# Mutating a minibinder against a mycobacterial FCD domain protein

The target is an FCD domain protein from Mycobacterium.

Target sequence: MLPLTRQDIHDIFWLQATIATELAATATDLITDAEIDELEHLNEELAAAVGSGDTEAIASAEFAFHRVFNQASGRIKLAFFLLHAARYMPALVYAADPDWGAAAVANHRQLISALRSRDKAAVLEHTTWQFTDGAERLIQKLERTGIWR

Starting binder: SSEDEKFAKEFIEFFRSRDPEVLYDLIYLIKLYEKEAEETDDPEEKERYNKIAEAIKKVIKILFPGLTKEEFKELMKEVD

Structure prediction before any mutation:
């Protein structure tokens, strides 16, 4: 079995970002104001979970947020793929770096603002950022474990 | 530290899936995006769909490192 490399992790998160931006582009056109209100509510739940340090609540709120957003694209199988099969792993990123939680909450606020204005370029920017930021935090944690020495 | 060691072990176990349903879903999605790429007249959509299909192929190599090229080709023929 070949060892996991830094490049493998970059490729997984790049795939996540690529799929997520495909869903986000379509969702920007189709998402309803009611669904955007639900995203805002879910981000408030995430913020509360981050404040309490409850890893399971953090993962649950983060998955729920992305489920609502990705499903607004109408691409249900791809949305499921992103969250489950492509190894989207918010609990692991939070465990690697707890500061990720507040960063995710802040980025979601910018994403929500972009969705309300239907600013697709900003939606894609904030969608991509989340995965590239998560990858960097995970790689830094794995460096500290010595896995690549 | 033992916490770092535990994190690394849990990460590797999470990352190396052996669930065959995941593999079939990944193959299905490759075929879906390759078909979408063939059917669109928009060159930007075509490039994006092909990029996604190729990305999924890379993820299969990461998640299922024991899958041979022959086995992959057979799955591509069988999954509808």
């Amino acid at each position: 079995m070949l060892p996991l490399t830094r490049q493998d992790i970059h490729d997984i998160f790049w795939l996540q970002a690529t799929i997520a931006t495909e869903l986000a582009a379509t969702a920007t056109d189709l998402i309803t104001d009611a669904e955007i209100d639900e995203l805002e509510h879910l981000n408030e739940e995430l913020a509360a979970a981050v404040g309490s340090g409850d890893t399971e609540a953090i993962a649950s709120a983060e998955f729920a947020f992305h489920r609502v957003f990705n499903q607004a694209s109408g691409r249900i199988k791809l949305a499921f793929f992103l969250l489950h099969a492509a190894r989207y792993m918010p609990a692991l990123v939070y465990a690697a770096d707890p500061d990720w939680g507040a960063a995710a909450v802040a980025n979601h606020r910018q994403l929500i603002s972009a969705l309300r204005s239907r600013d697709k370029a900003a939606v894609l920017e904030h969608t991509t950022w989340q995965f590239t930021d998560g990858a960097e935090r995970l790689i830094q944690k794995l460096e500290r474990t010595g896995i690549w020495r | 530290s033992s916490e770092d060691e535990k994190f690394a072990k849990e990460f590797i176990e999470f990352f190396r899936s052996r669930d065959p349903e995941v593999l079939y879903d990944l193959i299905y999605l490759i075929k879906l995006y390759e078909k979408e790429a063939e059917e669109t007249d928009d060159p930007e959509e075509k490039e994006r769909y092909n990029k996604i299909a190729e990305a999924i192929k890379k993820v299969i190599k990461i998640l299922f490192p024991g899958l041979t090229k022959e086995e992959f080709k057979e799955l591509m023929k069988e999954v509808d």

All structures and binding outcomes here are computed predictions, not measurements.

## 1. E21A

E21, on binder helix 2, has no steady contact with the target. Predicted affinity is essentially unchanged with alanine, and the starting binder remains the reference. A21 also finds no partner, which suggests that the glutamate contributes little here.

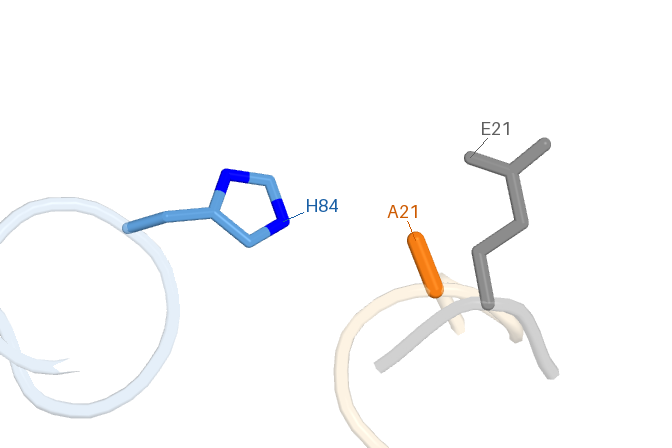
E21A with target H84, showing the old side chain in gray, the new one in orange and the target in blue. Throughout, dashed lines are the polar contacts of just the one model drawn; some don't hold up in repeat predictions, and the text doesn't count them.

## 2. F7A+A8N

On binder helix 1, F7 nestles among target A95, A96, L138, K141 and L142, while A8 rests against target T145. The pair is predicted to impair binding and is dropped. The calculation finds no reliable pose. Losing the well-packed ring is a plausible cause, but its effect cannot be separated from that of A8N.

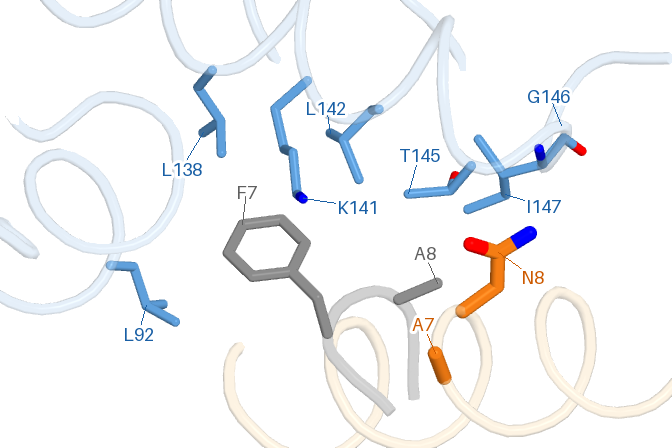
F7A+A8N overlaid on the reference pose, with target L138, K141, L142 and T145.

## 3. L29R

Binder L29, on helix 2, lies against target F81. With arginine, predicted affinity decreases sharply, so leucine stays. The complex is too uncertain to assign new contacts, but a charged group probably suits this nonpolar patch poorly.

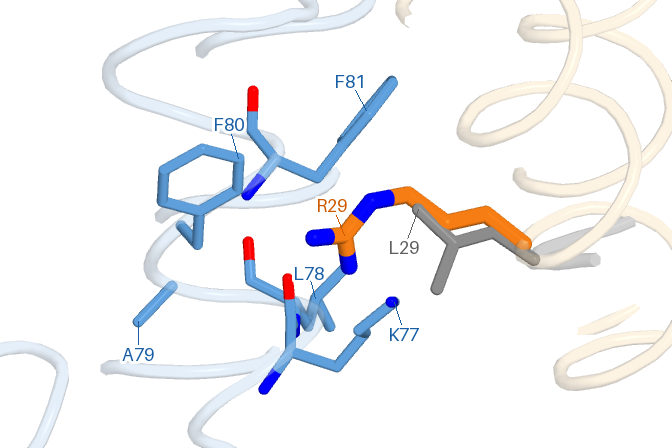
L29R overlaid on the reference pose, with target K77 through F81.

## 4. Y49K

Y49, on binder helix 3, only grazes target E22. The mutation is predicted to improve binding, and this design becomes the reference. K49 forms a salt bridge with target E22, and binder Y33 now packs against and hydrogen-bonds to the same glutamate. These gains probably outweigh repulsion from binder E36, which also comes close to it.

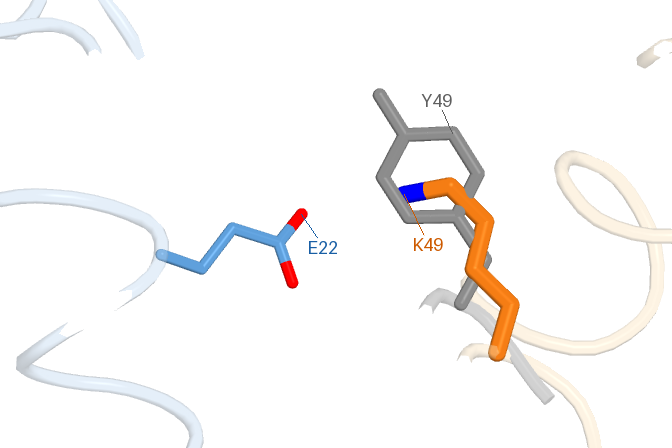
Y49K with target E22.

## 5. Y28E+L29W

On binder helix 2, Y28 contacts target K77 and F81, and L29 also meets F81. The calculation disfavors the pair, leaving the reference in place. W29 spreads across target K77, L78 and F81, but E28 holds no steady contact, and binder F7 and F14 lose some packing. Either the missing tyrosine or the bulk of tryptophan could be responsible.

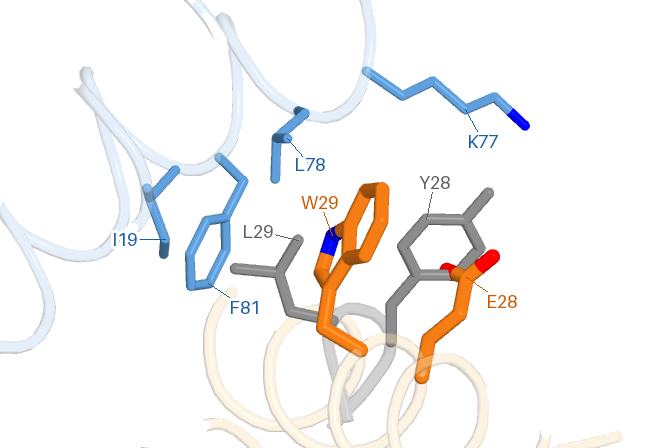
Y28E+L29W with target I19, K77, L78 and F81.

## 6. I56A

Binder I56, on helix 3, presses against target L15. Predicted affinity is much higher with alanine, and I56A joins Y49K in the reference. A56 hardly reaches target L15, but helix 2 gains contacts: binder L26 meets target F81, and binder L29 adds target I19 and L78. Removing a branched side chain may let the neighboring helix settle more closely, repaying the local loss of packing.

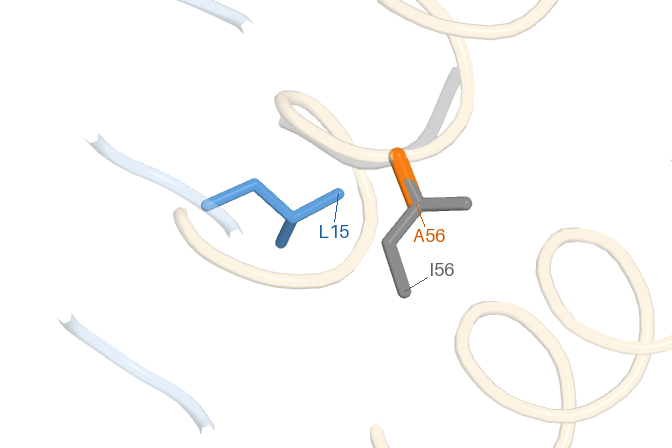
I56A with target L15.

## 7. L26V

Binder L26, on helix 2, now touches target F81. Valine leaves predicted affinity about level and is not adopted. V26 still reaches that ring, and binder A56 settles against target L15, so a smaller aliphatic residue seems sufficient.

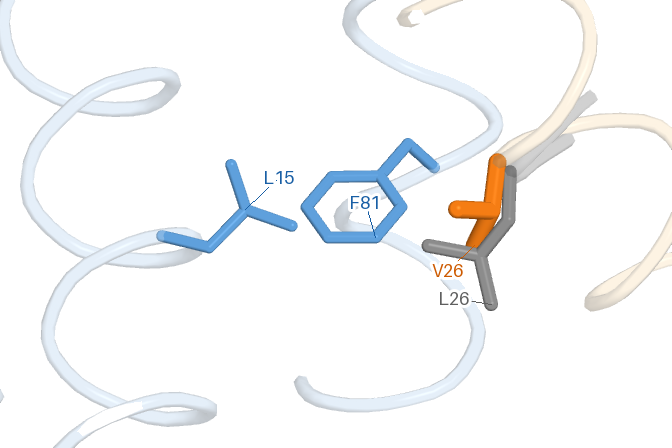
L26V with target L15 and F81.

## 8. V59Y

V59, on binder helix 3, sits against target I12 and L15. Tyrosine is expected to reduce affinity greatly, and valine is kept. Y59 retains both partners and hydrogen-bonds to the backbone of target A86, but binder F14, L29 and L32 lose target Y88, I19 and L78, respectively. The large ring probably shifts the binder at a cost that the hydrogen bond cannot cover.

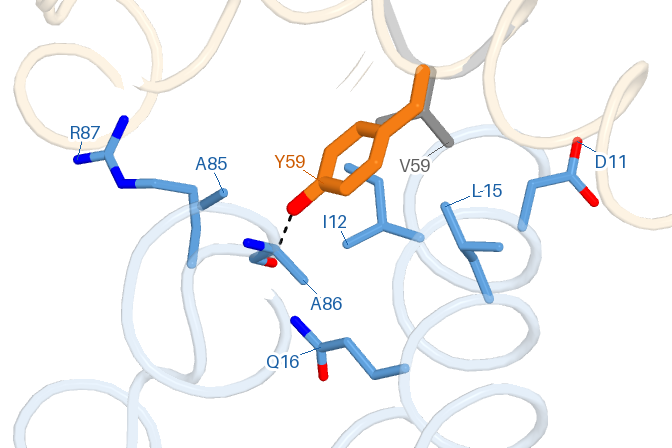
V59Y with target I12, L15 and A86.

## 9. L26F

The reference still has leucine at binder position 26, against target F81. Predicted affinity is lower with phenylalanine, and the design is set aside. F26 adds target L15, A85 and A86, while binder L29 and L32 both lose target L78. Since valine is tolerated, excess bulk is the likely problem, gaining local contacts at the expense of others along the helix.

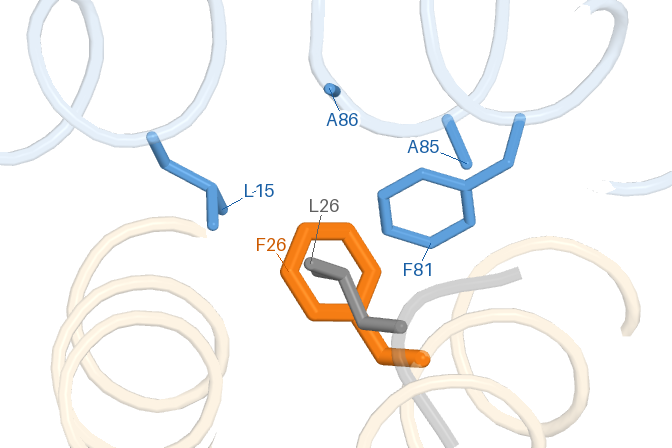
L26F with target L15, F81, A85 and A86.

## 10. Y28K

Binder Y28 now lies across target K77 and L78. Lysine is predicted to impair binding, so the reference stands. K28 gives up both contacts and only brushes target F81. Lost packing is a likely cause, perhaps compounded by a positive charge near target K77.

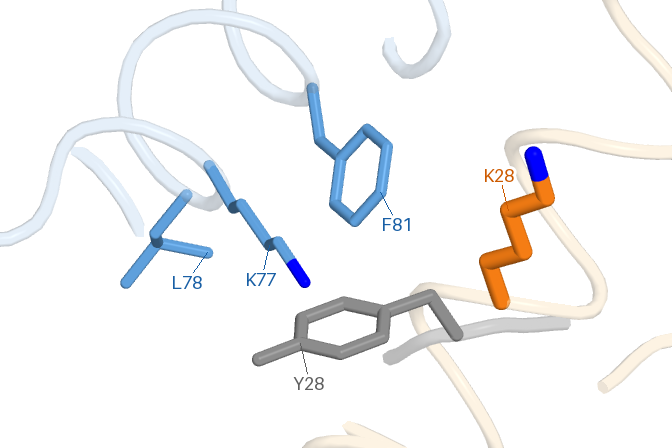
Y28K with target K77, L78 and F81.

## 11. I12F+K58P

Binder I12, on helix 1, has no steady partner in the reference, and K58, on helix 3, just skims target D11. The design is strongly disfavored by the calculation and discarded. F12 reaches target P3, L4 and I147, P58 makes no lasting contact, and binder L29 and L32 lose target L78. Proline lacks a backbone NH and may distort helix 3, although neither mutation is tested alone.

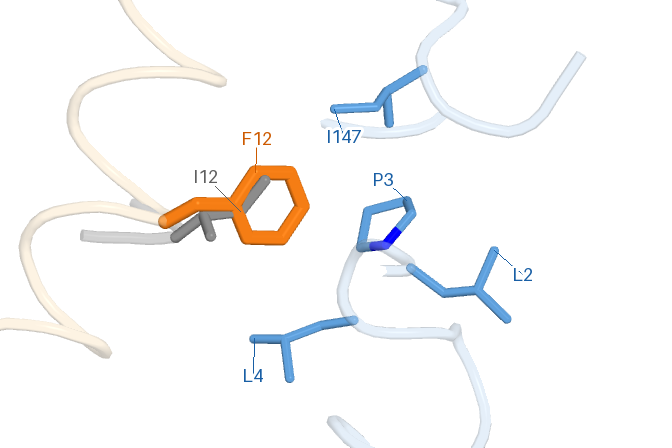
I12F with target L2, P3, L4 and I147.

## 12. I12A

The same unengaged binder I12 is shortened to alanine. Predicted affinity barely moves, and the reference is retained. A12 likewise has no steady target contact, consistent with isoleucine doing little at the interface.

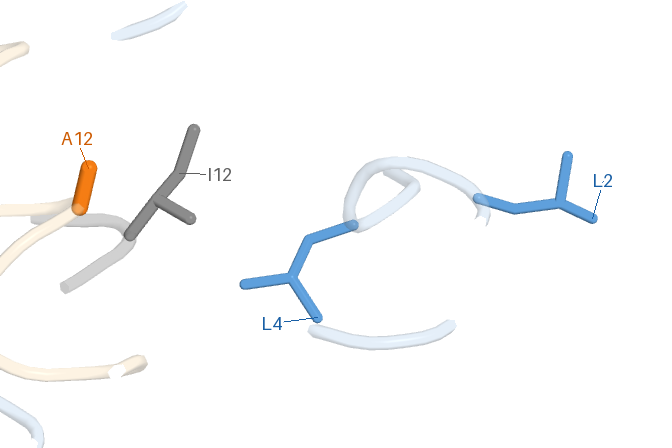
Binder I12A with target L2 and L4.

## 13. I62R

I62, late in binder helix 3, contacts target D8 and I12. Arginine brings a large decrease in predicted affinity and is not kept. R62 forms a salt bridge with target D8 and a hydrogen bond to the backbone of target P3. However, it leaves target I12, and binder V59 loses target L15. The polar gains apparently cannot replace this hydrophobic packing.

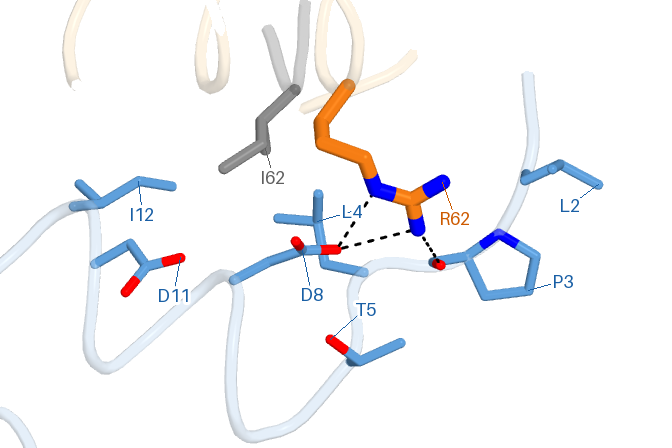
I62R with target P3, D8 and I12.

## 14. E21D+Y28M

On binder helix 2, E21 lightly touches target H84, and Y28 covers target K77 and L78. The calculation shows no clear preference, so the reference holds. M28 keeps both of tyrosine's partners, D21 rests on target H84, and binder D19 and D21 form salt bridges with target R87. Preserved packing may distinguish methionine from glutamate and lysine at position 28, though the two mutations could offset each other.

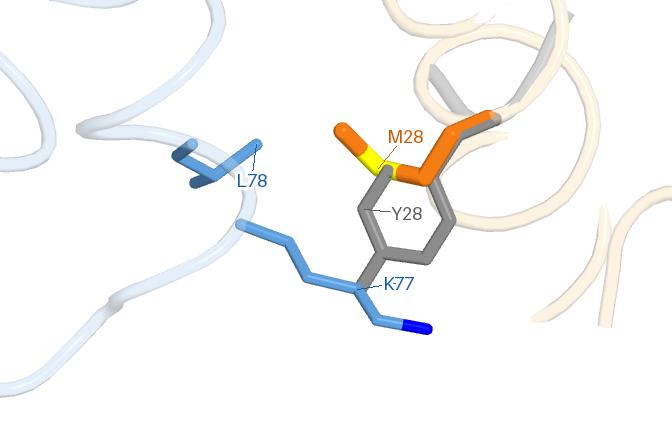
Y28M with target K77 and L78.

## 15. I12L+V22L

Binder I12 lacks a steady contact, while V22, on helix 2, meets target H84. Together the mutations are expected to enhance affinity, and both enter the reference. L12 reaches target I147, and L22 spans target F81, H84 and A85. Binder L29 trades target L78 for L15, and binder L63 gains target I12. Broader nonpolar packing probably helps, but neither leucine can be credited alone.

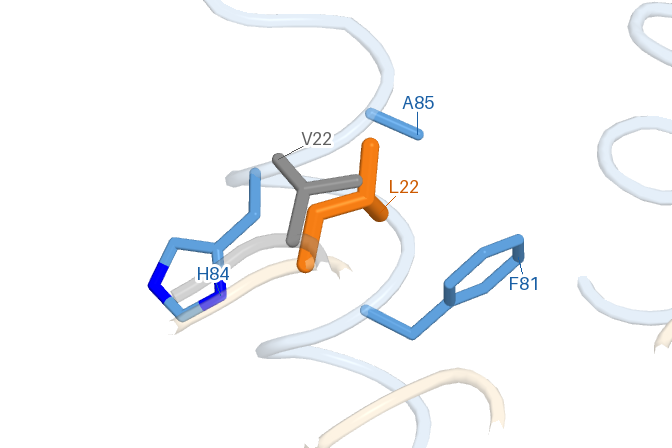
V22L with target F81, H84 and A85.

## 16. D25S

D25, on binder helix 2, leans on target F81 and hydrogen-bonds to target H84. Predicted affinity is similar with serine, and aspartate stays. S25 keeps the packing but loses the hydrogen bond. Binder D19 now bonds to target H84, which may compensate.

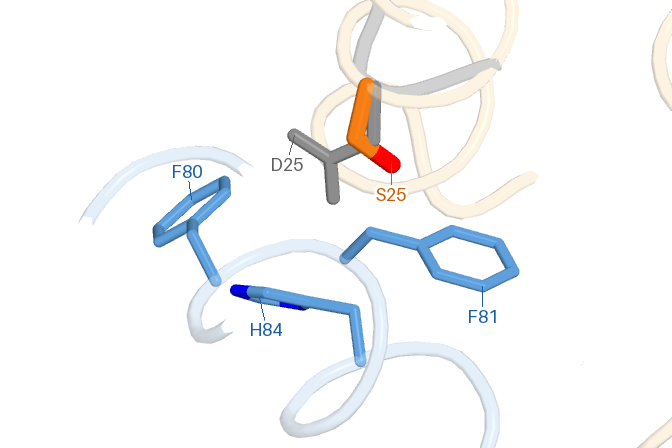
D25S with target F80, F81 and H84.

## 17. F14Q

Binder F14, on helix 1, packs among target Y88, M89 and L92. Glutamine has little effect on predicted binding, and the reference is unchanged. Q14 makes only glancing contact with target Y88 and P90. The contacts do not explain why losing the ring costs so little.

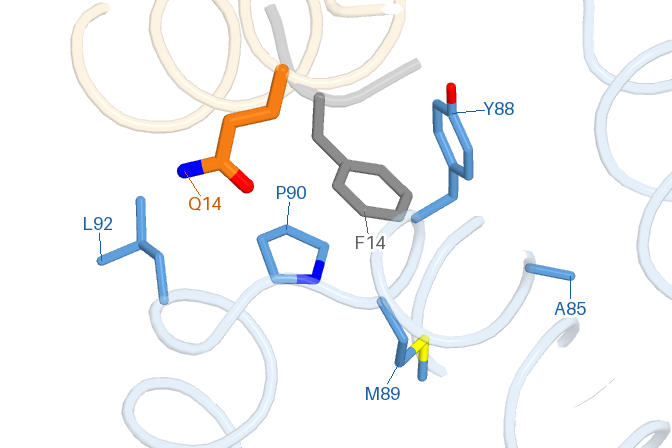
F14Q with target Y88, M89, P90 and L92.

## 18. R48Y

R48, on binder helix 3, forms a salt bridge with target E22. Tyrosine is about neutral in the calculation and is not carried forward. Y48 rests on target T18 and hydrogen-bonds to target E22. Binder K49 regains its salt bridge to that glutamate, absent in the reference, and may stand in for the arginine.

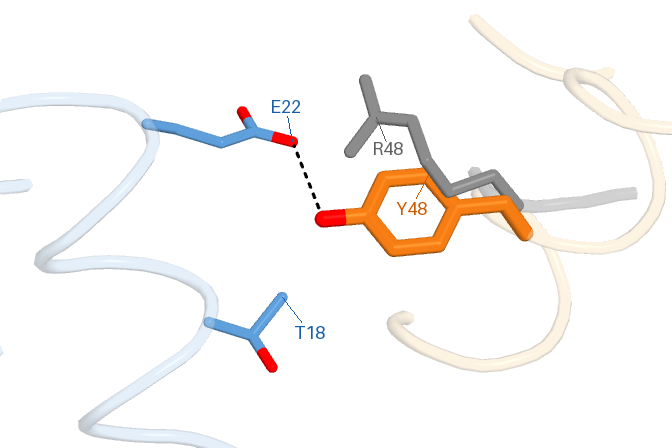
R48Y with target T18 and E22.

## Final design and what the target wants

The best design is I12L+V22L+Y49K+I56A, with a confidently modelled interface and much higher predicted affinity than the start.

Final binder: SSEDEKFAKEFLEFFRSRDPELLYDLIYLIKLYEKEAEETDDPEEKERKNKIAEAAKKVIKILFPGLTKEEFKELMKEVD

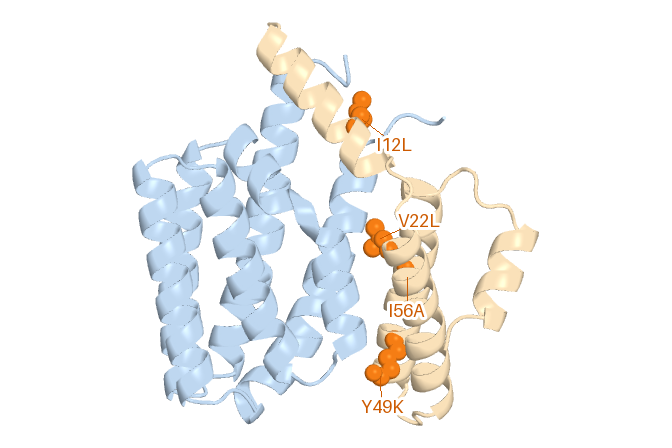
The final complex, with the target in pale blue, the binder in pale orange and the mutated side chains as orange spheres.

The predictions favor a largely hydrophobic face with side chains of carefully matched size. On binder helix 1, F7, F11 and F15 cover a surface that includes target L4, M89, L138 and L142, although only F7 is probed, and only in a pair. Position 14 tolerates glutamine.

On binder helix 2, the calculation favors aliphatic residues around target F81: leucine at 22 (introduced with L12), leucine or valine at 26, and leucine at 29. Position 28 appears to need an uncharged side chain that can lie along target K77 and L78.

On binder helix 3, it favors a small residue at 56, with V59 and I62 covering the patch formed by target I12 and L15. Target E22 is suited by positive or hydrogen-bonding partners at binder positions 33, 48 and 49.

The predictions argue against aromatic bulk at binder positions 26 and 59, positive charge at 28, 29 and 62, and probably proline within helix 3. They favor preserving the hydrophobic fit over adding a hydrogen bond or salt bridge that disturbs it.